# Fitting a minibinder to a VapC family toxin

How does a small protein hold on to a surface that mixes greasy side chains, charged groups and exposed backbone? It has to cover the hydrophobic patches while finding partners for the polar atoms it takes out of water. That is the problem facing this 64-residue minibinder, whose target is a VapC family toxin from a type II toxin-antitoxin system in Cyanophyceae.

Target sequence: MCNQFKNDLLSEYQVVEITVHIINSAMALAEIRGLRGYDAVQLAAACTINALCITNGLPPMNFASADNELNAAAASEGLMIENPNQYP

Starting binder: RSLLDILKSGRPIVAVASDEEDVAAVRRMVRELEQSEDVEIIFREEFEFDGEPGLMVVLRARPQ

Structure prediction before any mutation:
Amino acid sequence: MCNQFKNDLLSEYQVVEITVHIINSAMALAEIRGLRGYDAVQLAAACTINALCITNGLPPMNFASADNELNAAAASEGLMIENPNQYP
Amino acid sequence: RSLLDILKSGRPIVAVASDEEDVAAVRRMVRELEQSEDVEIIFREEFEFDGEPGLMVVLRARPQ
């Protein structure tokens, strides 16, 4: 089940399978930006997705989070930020 | 300008949350975006750490 689900996404979302790269990036982000571990993992995954979009000539993505500290870190990484709480 | 307009421009949204309040905010955003027939969720992962829920959702405009 899980492997079939990932295979169905691979043609569009291969970045999800780059687990080692994401974990290494998350460790650096946690140290540099002072993020909690899984906040760092989520940001690292988003950065990886964004880089893959750009590398493949696709539009860059938007990062959406209600966490102001995480959003500041994401902006420092060059991501475009949207906050769900700013939309009534 | 709206989140739907961002999606329709071809830019995916990666939405994340790591506590109950933020998960609720992301779920509300996703629910509103899903009202459009032109939006699809292409990835969803839910988790729990130390009693707190977490969520990651990736949305894009449906291919036409």
């Amino acid at each position: 089940m899980c492997n079939q689900f990932k295979n169905d996404l691979l043609s569009e979302y291969q970045v999800v399978e780059i687990t080692v790269h994401i974990i290494n990036s998350a460790m650096a982000l946690a140290e540099i930006r002072g993020l909690r571990g899984y906040d760092a993992v989520q940001l690292a995954a988003a950065c990886t997705i964004n880089a893959l979009c750009i590398t493949n000539g696709l539009p860059p993505m938007n990062f959406a989070s209600a966490d102001n500290e995480l959003n500041a870190a994401a902006a420092s990484e060059g991501l475009m930020i949207e906050n769900p709480n700013q939309y009534p | 300008r709206s989140l739907l307009d961002i999606l329709k421009s071809g830019r995916p949204i990666v939405a994340v949350a790591s506590d109950e309040e933020d998960v609720a905010a992301v779920r509300r955003m996703v629910r509103e975006l899903e009202q459009s027939e032109d939006v699809e969720i292409i990835f969803r992962e839910e988790f729990e750490f130390d009693g707190e829920p977490g969520l990651m959702v990736v949305l894009r405009a449906r291919p036409q």

Nothing here is measured; structures and outcomes alike are computed predictions. Each trial mutates the baseline, meaning the best design so far, which changes only when a variant beats it. Residues belong to the binder unless marked as the target's.

## Arg11 to His, Phe49 to His

Arg11, in a loop, hydrogen-bonds to the target's Asn62 and Pro60 backbone and touches its Met80. Phe49, on strand 2, rests against target Tyr38. Do two histidines improve binding, or are they a liability?

They improve predicted binding and join the baseline. His11 keeps the backbone bond and nestles against target Pro59 and Pro60. His49 stays on target Tyr38, though Ser18 loses contact with it. A flat ring may suit the prolines, but neither mutation is tested alone.

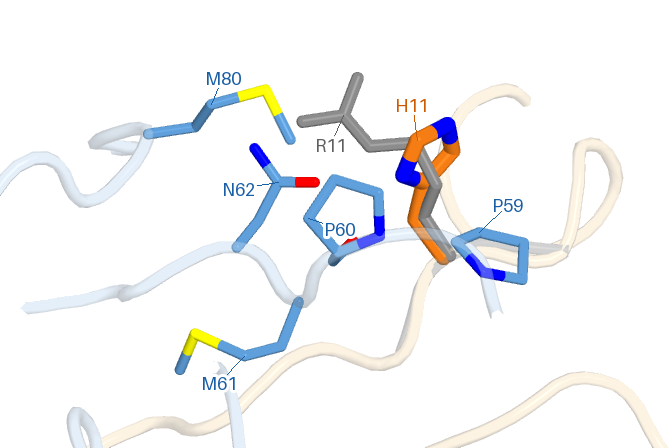
Arg11 to His near target Pro59, Pro60 and Asn62, with the old side chain gray, the new one orange and target residues blue. In every panel, a dashed line is a polar contact in that particular model; a bond that most other predictions lack is treated as absent in the text.

## Asp22 to Leu, Arg28 to Glu, Leu55 to Asn

On helix 2, Asp22 touches target Ala66, close to the negative target Asp67, and Arg28 hydrogen-bonds to target Asn85. On strand 3, Leu55's backbone bonds to target Gln42. Do these mutations make a weaker binder?

Yes, far weaker in the prediction, which finds no reliable complex. Removing the like-charge pairing is not enough to offset whatever else is disturbed.

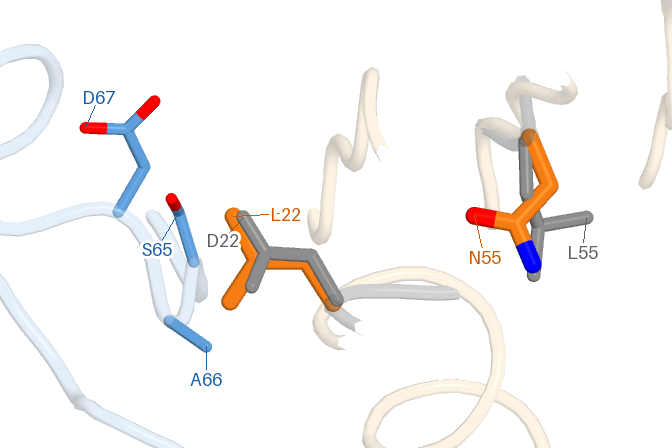
Asp22 to Leu and Leu55 to Asn, overlaid on the baseline pose with target Ala66 and Asp67.

## Glu32 to Leu, Phe47 to Lys, His49 to Met, Asp50 to Met

Glu32, on helix 2, grazes target Pro88. Around target Tyr38, Phe47 brushes past, His49 makes close contact and Asp50 forms a hydrogen bond. Would this set be worth keeping?

Not especially; predicted binding barely changes. Met49 still meets target Tyr38 and Ser18 regains it, while Met50 makes no lasting contact. The lost hydrogen bond seems dispensable, or else is compensated.

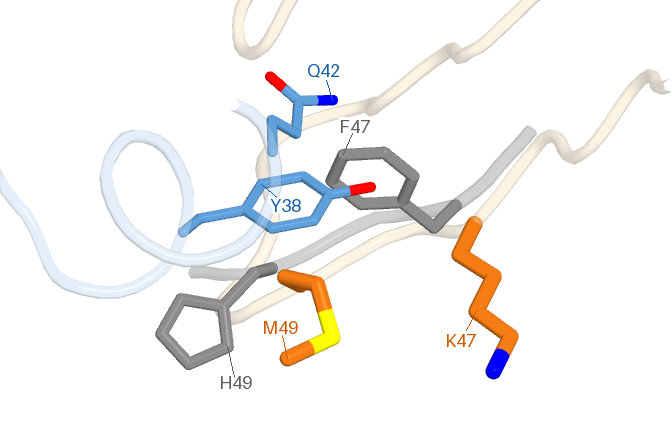
His49 to Met and Phe47 to Lys beside target Tyr38 and Gln42.

## Ile13 to Gly, Ala15 to Val

Both lie on strand 1, which pairs backbone to backbone with target Asn62 and Ala64, though these two residues make only light contact. True or false: the mutations favor binding.

False; they strongly disfavor predicted binding, leaving no dependable pose. Glycine may loosen the strand, or branched valine may crowd it.

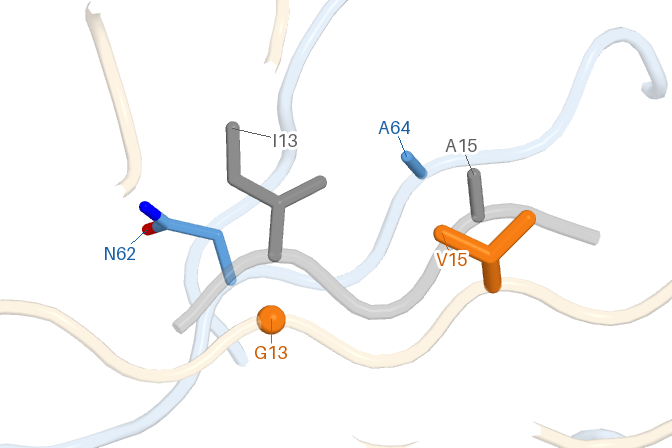
Ile13 to Gly and Ala15 to Val beside target Asn62 and Ala64.

## His11 to Lys, Asp22 to Asn

His11 lies against target Pro59 and Pro60, and Asp22 sits on target Ala66, near the target's Asp67. Would this variant hurt the binder's grip?

Yes, the modelled grip weakens. Lys11 only skims the prolines and loses the backbone hydrogen bond. Asn22 keeps its contact, but Met29 slips off target Ala64. These losses plausibly outweigh any relief of charge repulsion.

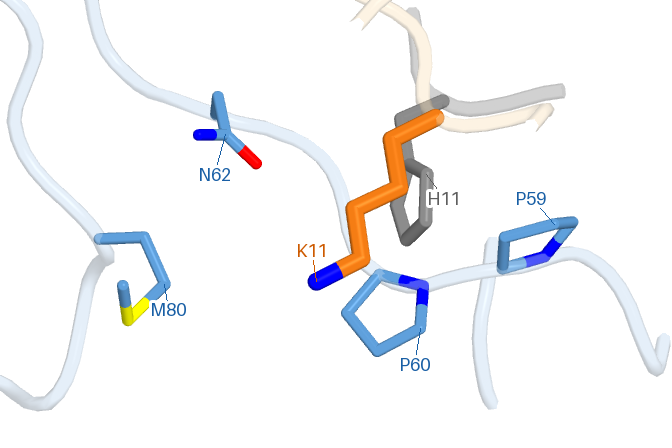
His11 to Lys near target Pro59, Pro60 and Asn62.

## Pro12 to Ala, Val14 to Ala, Glu32 to Lys, Met56 to Gly

Pro12 and Val14 bond to the target's backbone and cover its Met61, with Val14 also reaching its Ile49. Glu32 grazes target Pro88, and Met56, on strand 3, leans on target Gln42. In which direction do these mutations push binding?

Sharply downward in the model, with no trustworthy complex. Three interface side chains shrink at once, probably stripping away hydrophobic packing.

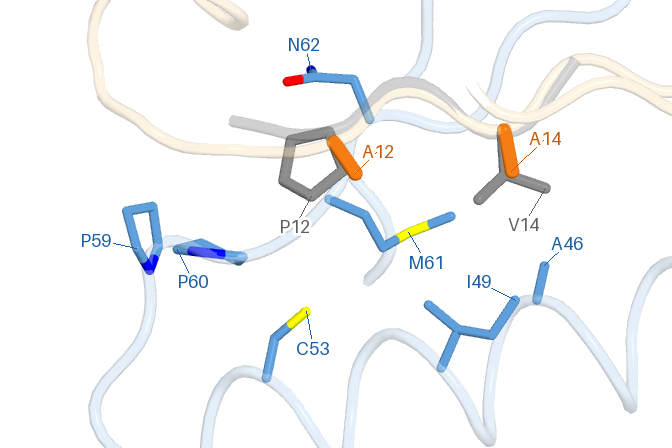
Val14 to Ala and Pro12 to Ala, overlaid on the baseline pose with target Ile49, Met61 and Asn62.

## Ile6 to Met, Ile13 to Leu, Ala17 to Met, Met56 to Leu

Ile6, on helix 1, contacts target Asn62 and Glu82, while Ile13 brushes target Asn62 and Ala64. Ala17's backbone bonds to target Gln42, which Met56 also touches. Is this set an improvement or a liability?

It is a large predicted liability, and the binder's placement becomes uncertain. All four stay hydrophobic, so shape is the likelier problem, perhaps the extra length at position 17.

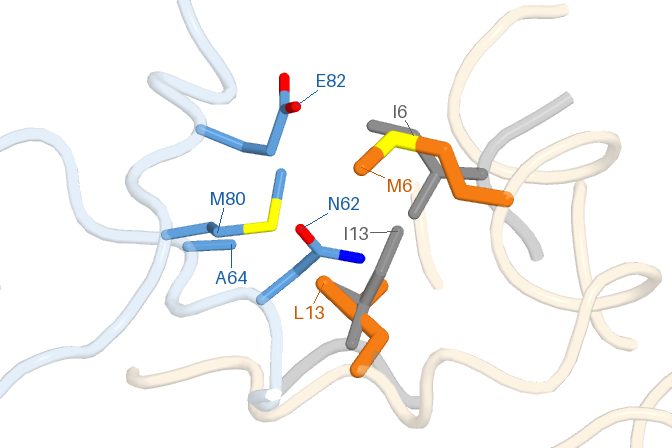
Ile6 to Met and Ile13 to Leu near target Asn62, Ala64 and Glu82.

## Ser2 to Trp, His11 to Trp, Pro12 to Met, Phe47 to His

Ser2 has no regular partner, His11 meets target Pro59 and Pro60, Pro12 covers target Met61, and Phe47 skims target Tyr38 and Gln42. Does the binder come out weaker?

Yes, it is predicted to be much weaker, with no convincing docked arrangement. The loop at positions 11 and 12 may be overfilled, though there are no contacts to confirm it.

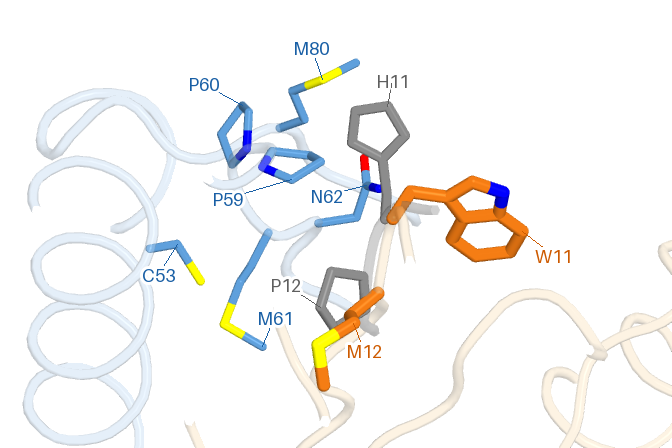
Pro12 to Met and His11 to Trp near target Cys53, Pro59, Pro60 and Met61.

## Arg1 to Pro, Pro12 to Leu, Val58 to Ile

Arg1 grazes target Tyr87, Pro12 rests on target Met61, and Val58, on strand 3, just reaches target Ile49. Are these mutations worth adopting?

Yes, computed binding improves, and all three enter the baseline. Leu12 now contacts target Cys53 while keeping the backbone bond to target Asn62. Pro1 has no steady partner and Ile58 remains a light contact, so leucine's hydrophobic reach is a plausible but unisolated cause.

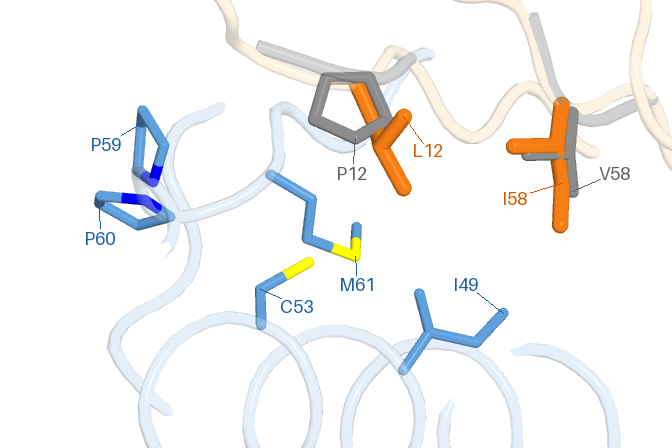
Pro12 to Leu and Val58 to Ile near target Ile49, Cys53 and Met61.

## Leu12 to Phe, Ala15 to Asp, Ala25 to Leu

Leu12 sits on target Cys53 and Ala15 brushes target Ala64. Ala25, on helix 2, lightly touches target Ala66, Pro84 and Asn85. True or false: this trio favors binding.

False; predicted binding falls steeply, and no clear pose emerges. Every side chain grows, and Asp15 may also bury a charge beside the paired strand.

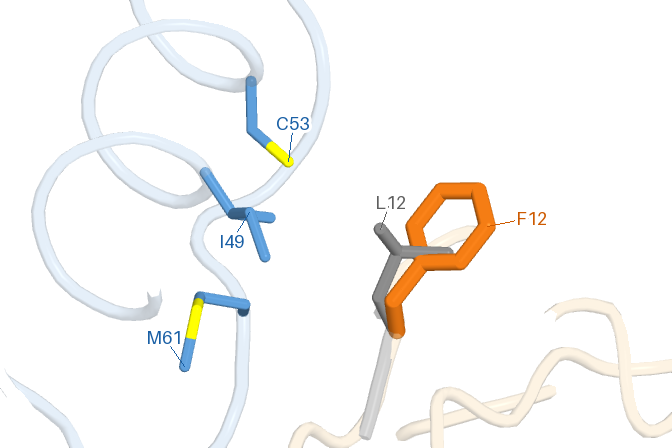
Leu12 to Phe, overlaid on the baseline pose with target Ile49, Cys53 and Met61.

## Ala17 to Asn, Asp22 to Leu, Ala25 to Val, Met29 to Gly

Ala17 bonds through its backbone to target Gln42. Along helix 2, Asp22 meets target Ala66, Ala25 grazes it, and Met29 covers target Ala64 and Pro84. Would these mutations loosen the grip?

Yes, severely, according to a model that can no longer place the binder reliably. Gly29 removes a packing side chain and may destabilize the helix, while Asn17 may be too large.

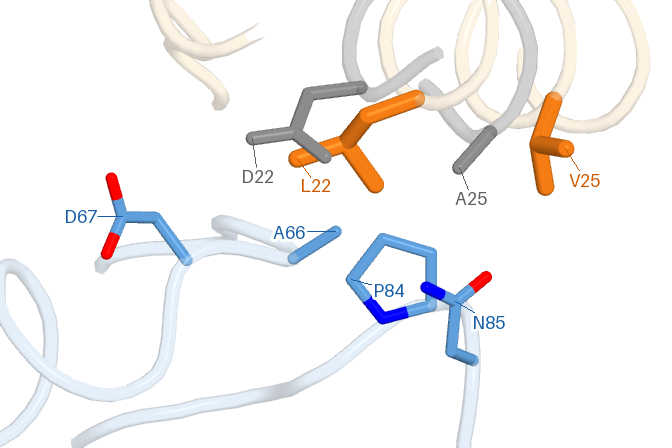
Ala25 to Val and Asp22 to Leu, overlaid on the baseline pose with target Ala66, Asp67 and Pro84.

## Ala15 to Gly, Ala17 to Gly, Phe47 to Ala, Met56 to Phe

Ala15 skims target Ala64, Ala17 and Met56 both engage target Gln42, and Phe47 now rests on target Tyr38. Which way does binding move?

Upward in the prediction, so all four are carried forward. Phe56 spans the target's helical Gln42, Ala45 and Ile49, and Ile58 settles against that same Ile49. Gly17 keeps the backbone bond, while Gly15 and Ala47 make only light contacts. The broad ring probably covers the helix better, and the glycines may make room for a closer fit.

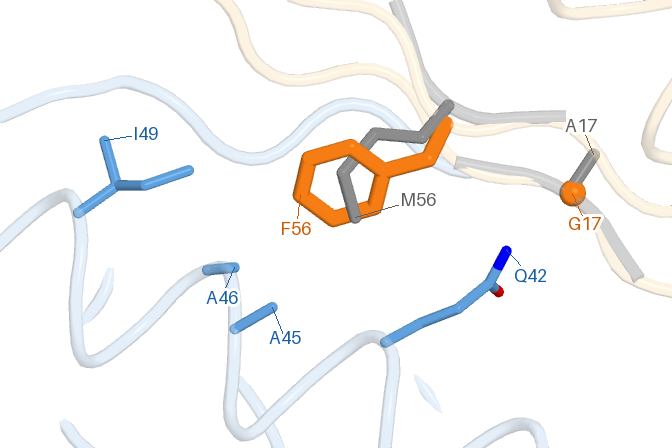
Met56 to Phe and Ala17 to Gly beside target Gln42, Ala45 and Ile49.

## Leu3 to Ile, Phe56 to Val

Leu3, on helix 1, contacts target Glu82 and Tyr87, while Phe56 covers target Gln42, Ala45 and Ile49. Do the replacements help or hinder?

They greatly hinder predicted binding. Val56 hardly reaches target Gln42 and Ile3 loses target Tyr87, although Ile13 gains contact with target Asn62. Uncovering the target helix is probably the larger cost.

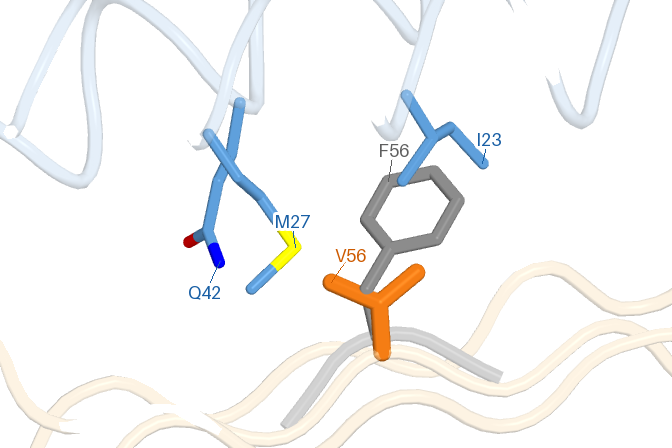
Phe56 to Val, with the old binder overlaid on the new pose and target Ile23, Met27 and Gln42 drawn.

## Leu3 to Arg, Leu12 to Val, Phe56 to Leu

Leu3 lies against target Glu82 and Tyr87, Leu12 against target Cys53, and Phe56 along the target helix. Is the resulting binder weaker?

Yes, it is expected to be far weaker, and no credible pose appears. Arginine might in principle pair with target Glu82, but altering three hydrophobic contacts likely costs more.

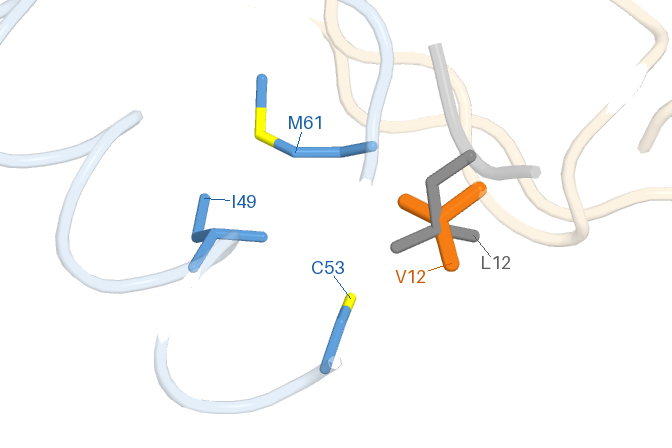
Leu12 to Val, overlaid on the baseline pose with target Ile49, Cys53 and Met61.

## Gly15 to Pro, Gly17 to Glu

Gly15 brushes target Ala64, and Gly17's backbone bonds to target Gln42. Would proline and glutamate earn their places?

No, modelled binding declines drastically, without a settled complex. Proline lacks a backbone NH and tends to disrupt strands, while glutamate may force bulk and charge into a tight space.

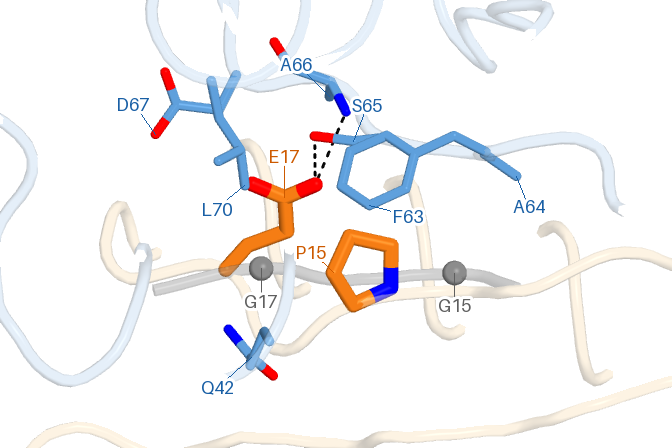
Gly17 to Glu and Gly15 to Pro near target Gln42, Phe63 and Ala64.

## Ser9 to Thr, Gly15 to Tyr

Ser9, on helix 1, just reaches target Pro59, and Gly15 just reaches target Ala64. True or false: this pair favors binding.

False; the prediction is far worse and the pose unresolved. Threonine is a modest change, so suspicion falls on tyrosine crowding strand 1.

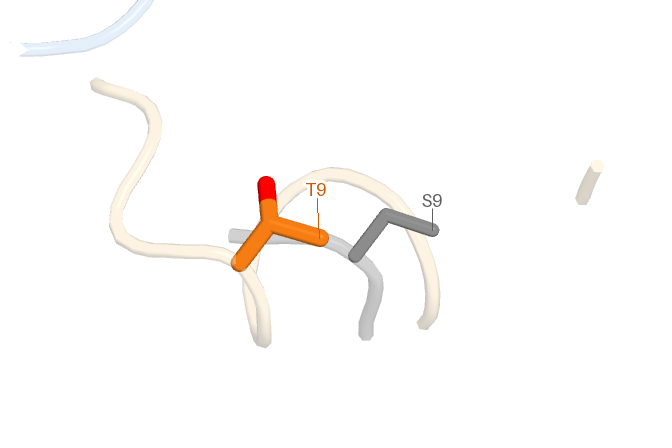
Ser9 to Thr, with no target residue near enough to draw.

## Val14 to Ile, Arg28 to Tyr, Leu55 to His

Val14 covers target Ile49 and Met61, Arg28 hydrogen-bonds to target Asn85, and Leu55's backbone bonds to target Gln42. Would the grip suffer?

Yes, the predicted grip weakens. Ile14 adds target Ala46 and His55 keeps its bond, but Ile58 loses target Ile49, and Tyr28 trades the hydrogen bond for a faint touch on target Pro88. Either loss could be responsible.

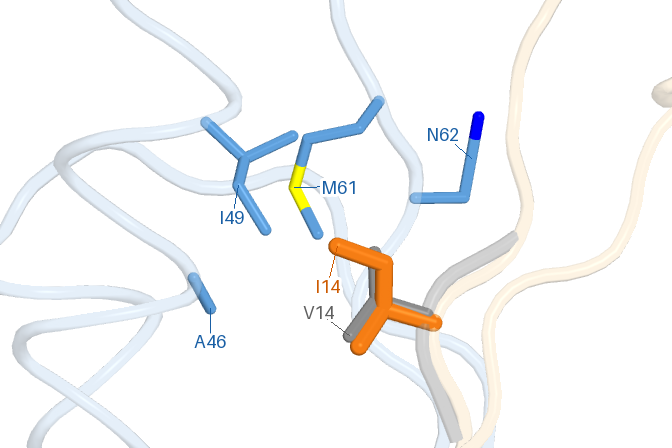
Val14 to Ile among target Ala46, Ile49 and Met61.

## Ala25 to Trp, His49 to Val

Ala25 grazes target Ala66, Pro84 and Asn85, and His49 leans on target Tyr38. Where do these mutations send binding?

Far downward in the model. Trp25 spreads over target Ala64, Ser65, Ala66 and Pro84, but Arg28 loses target Asn85 and Met29 loses target Pro84. Val49 leaves target Tyr38, though Ala47 gains it. The tryptophan may displace useful contacts in making its own.

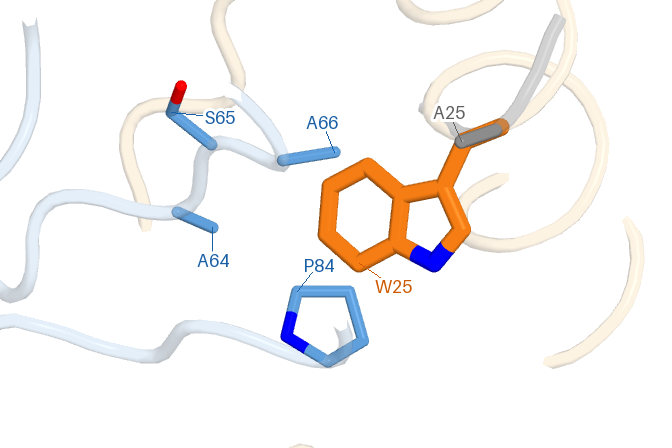
Ala25 to Trp, with the old binder overlaid on the new pose near target Ala64, Ala66 and Pro84.

## What this target wants from a binder

The best design, predicted to bind far better than the start, combines Arg1 to Pro, Arg11 to His, Pro12 to Leu, Ala15 to Gly, Ala17 to Gly, Phe47 to Ala, Phe49 to His, Met56 to Phe and Val58 to Ile.

Final binder: PSLLDILKSGHLIVGVGSDEEDVAAVRRMVRELEQSEDVEIIFREEAEHDGEPGLFVILRARPQ

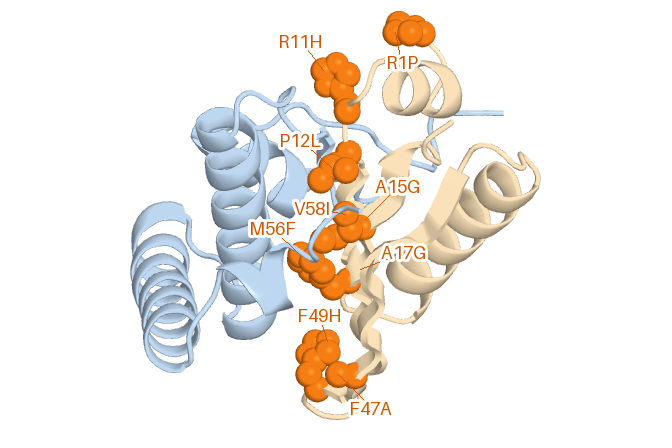
The final complex, with the target pale blue, the binder pale orange and side chains that differ from the start as orange spheres.

Because the mutations come in groups, preferences at single positions are inferences. The predictions favor a backbone that pairs with target Asn62 and Ala64 through Leu12, Val14 and Val16, whose medium-sized hydrophobic side chains cover target Cys53, Ile49, Met61 and Phe63. Alongside, they favor tiny residues at 15 and 17, and aromatic Phe56, supported by Ile58, against the target helix. Backbone bonds from positions 17 and 55 satisfy target Gln42.

Around that center, the favored design keeps His11 at the target's prolines, Leu3 and Ile6 against its Glu82, Met29 on its Pro84 and His49 on its Tyr38, where methionine also seems tolerated. Ser18 hydrogen-bonds to target Arg36 and Asp39, and Arg28 to target Asn85.

The predictions disfavor variants with bulk, charge or proline at 15, larger residues at 17 or 25, or glycine, valine or leucine at 56. They also give no support to trading established hydrogen bonds at 11 or 28 for changes nearby.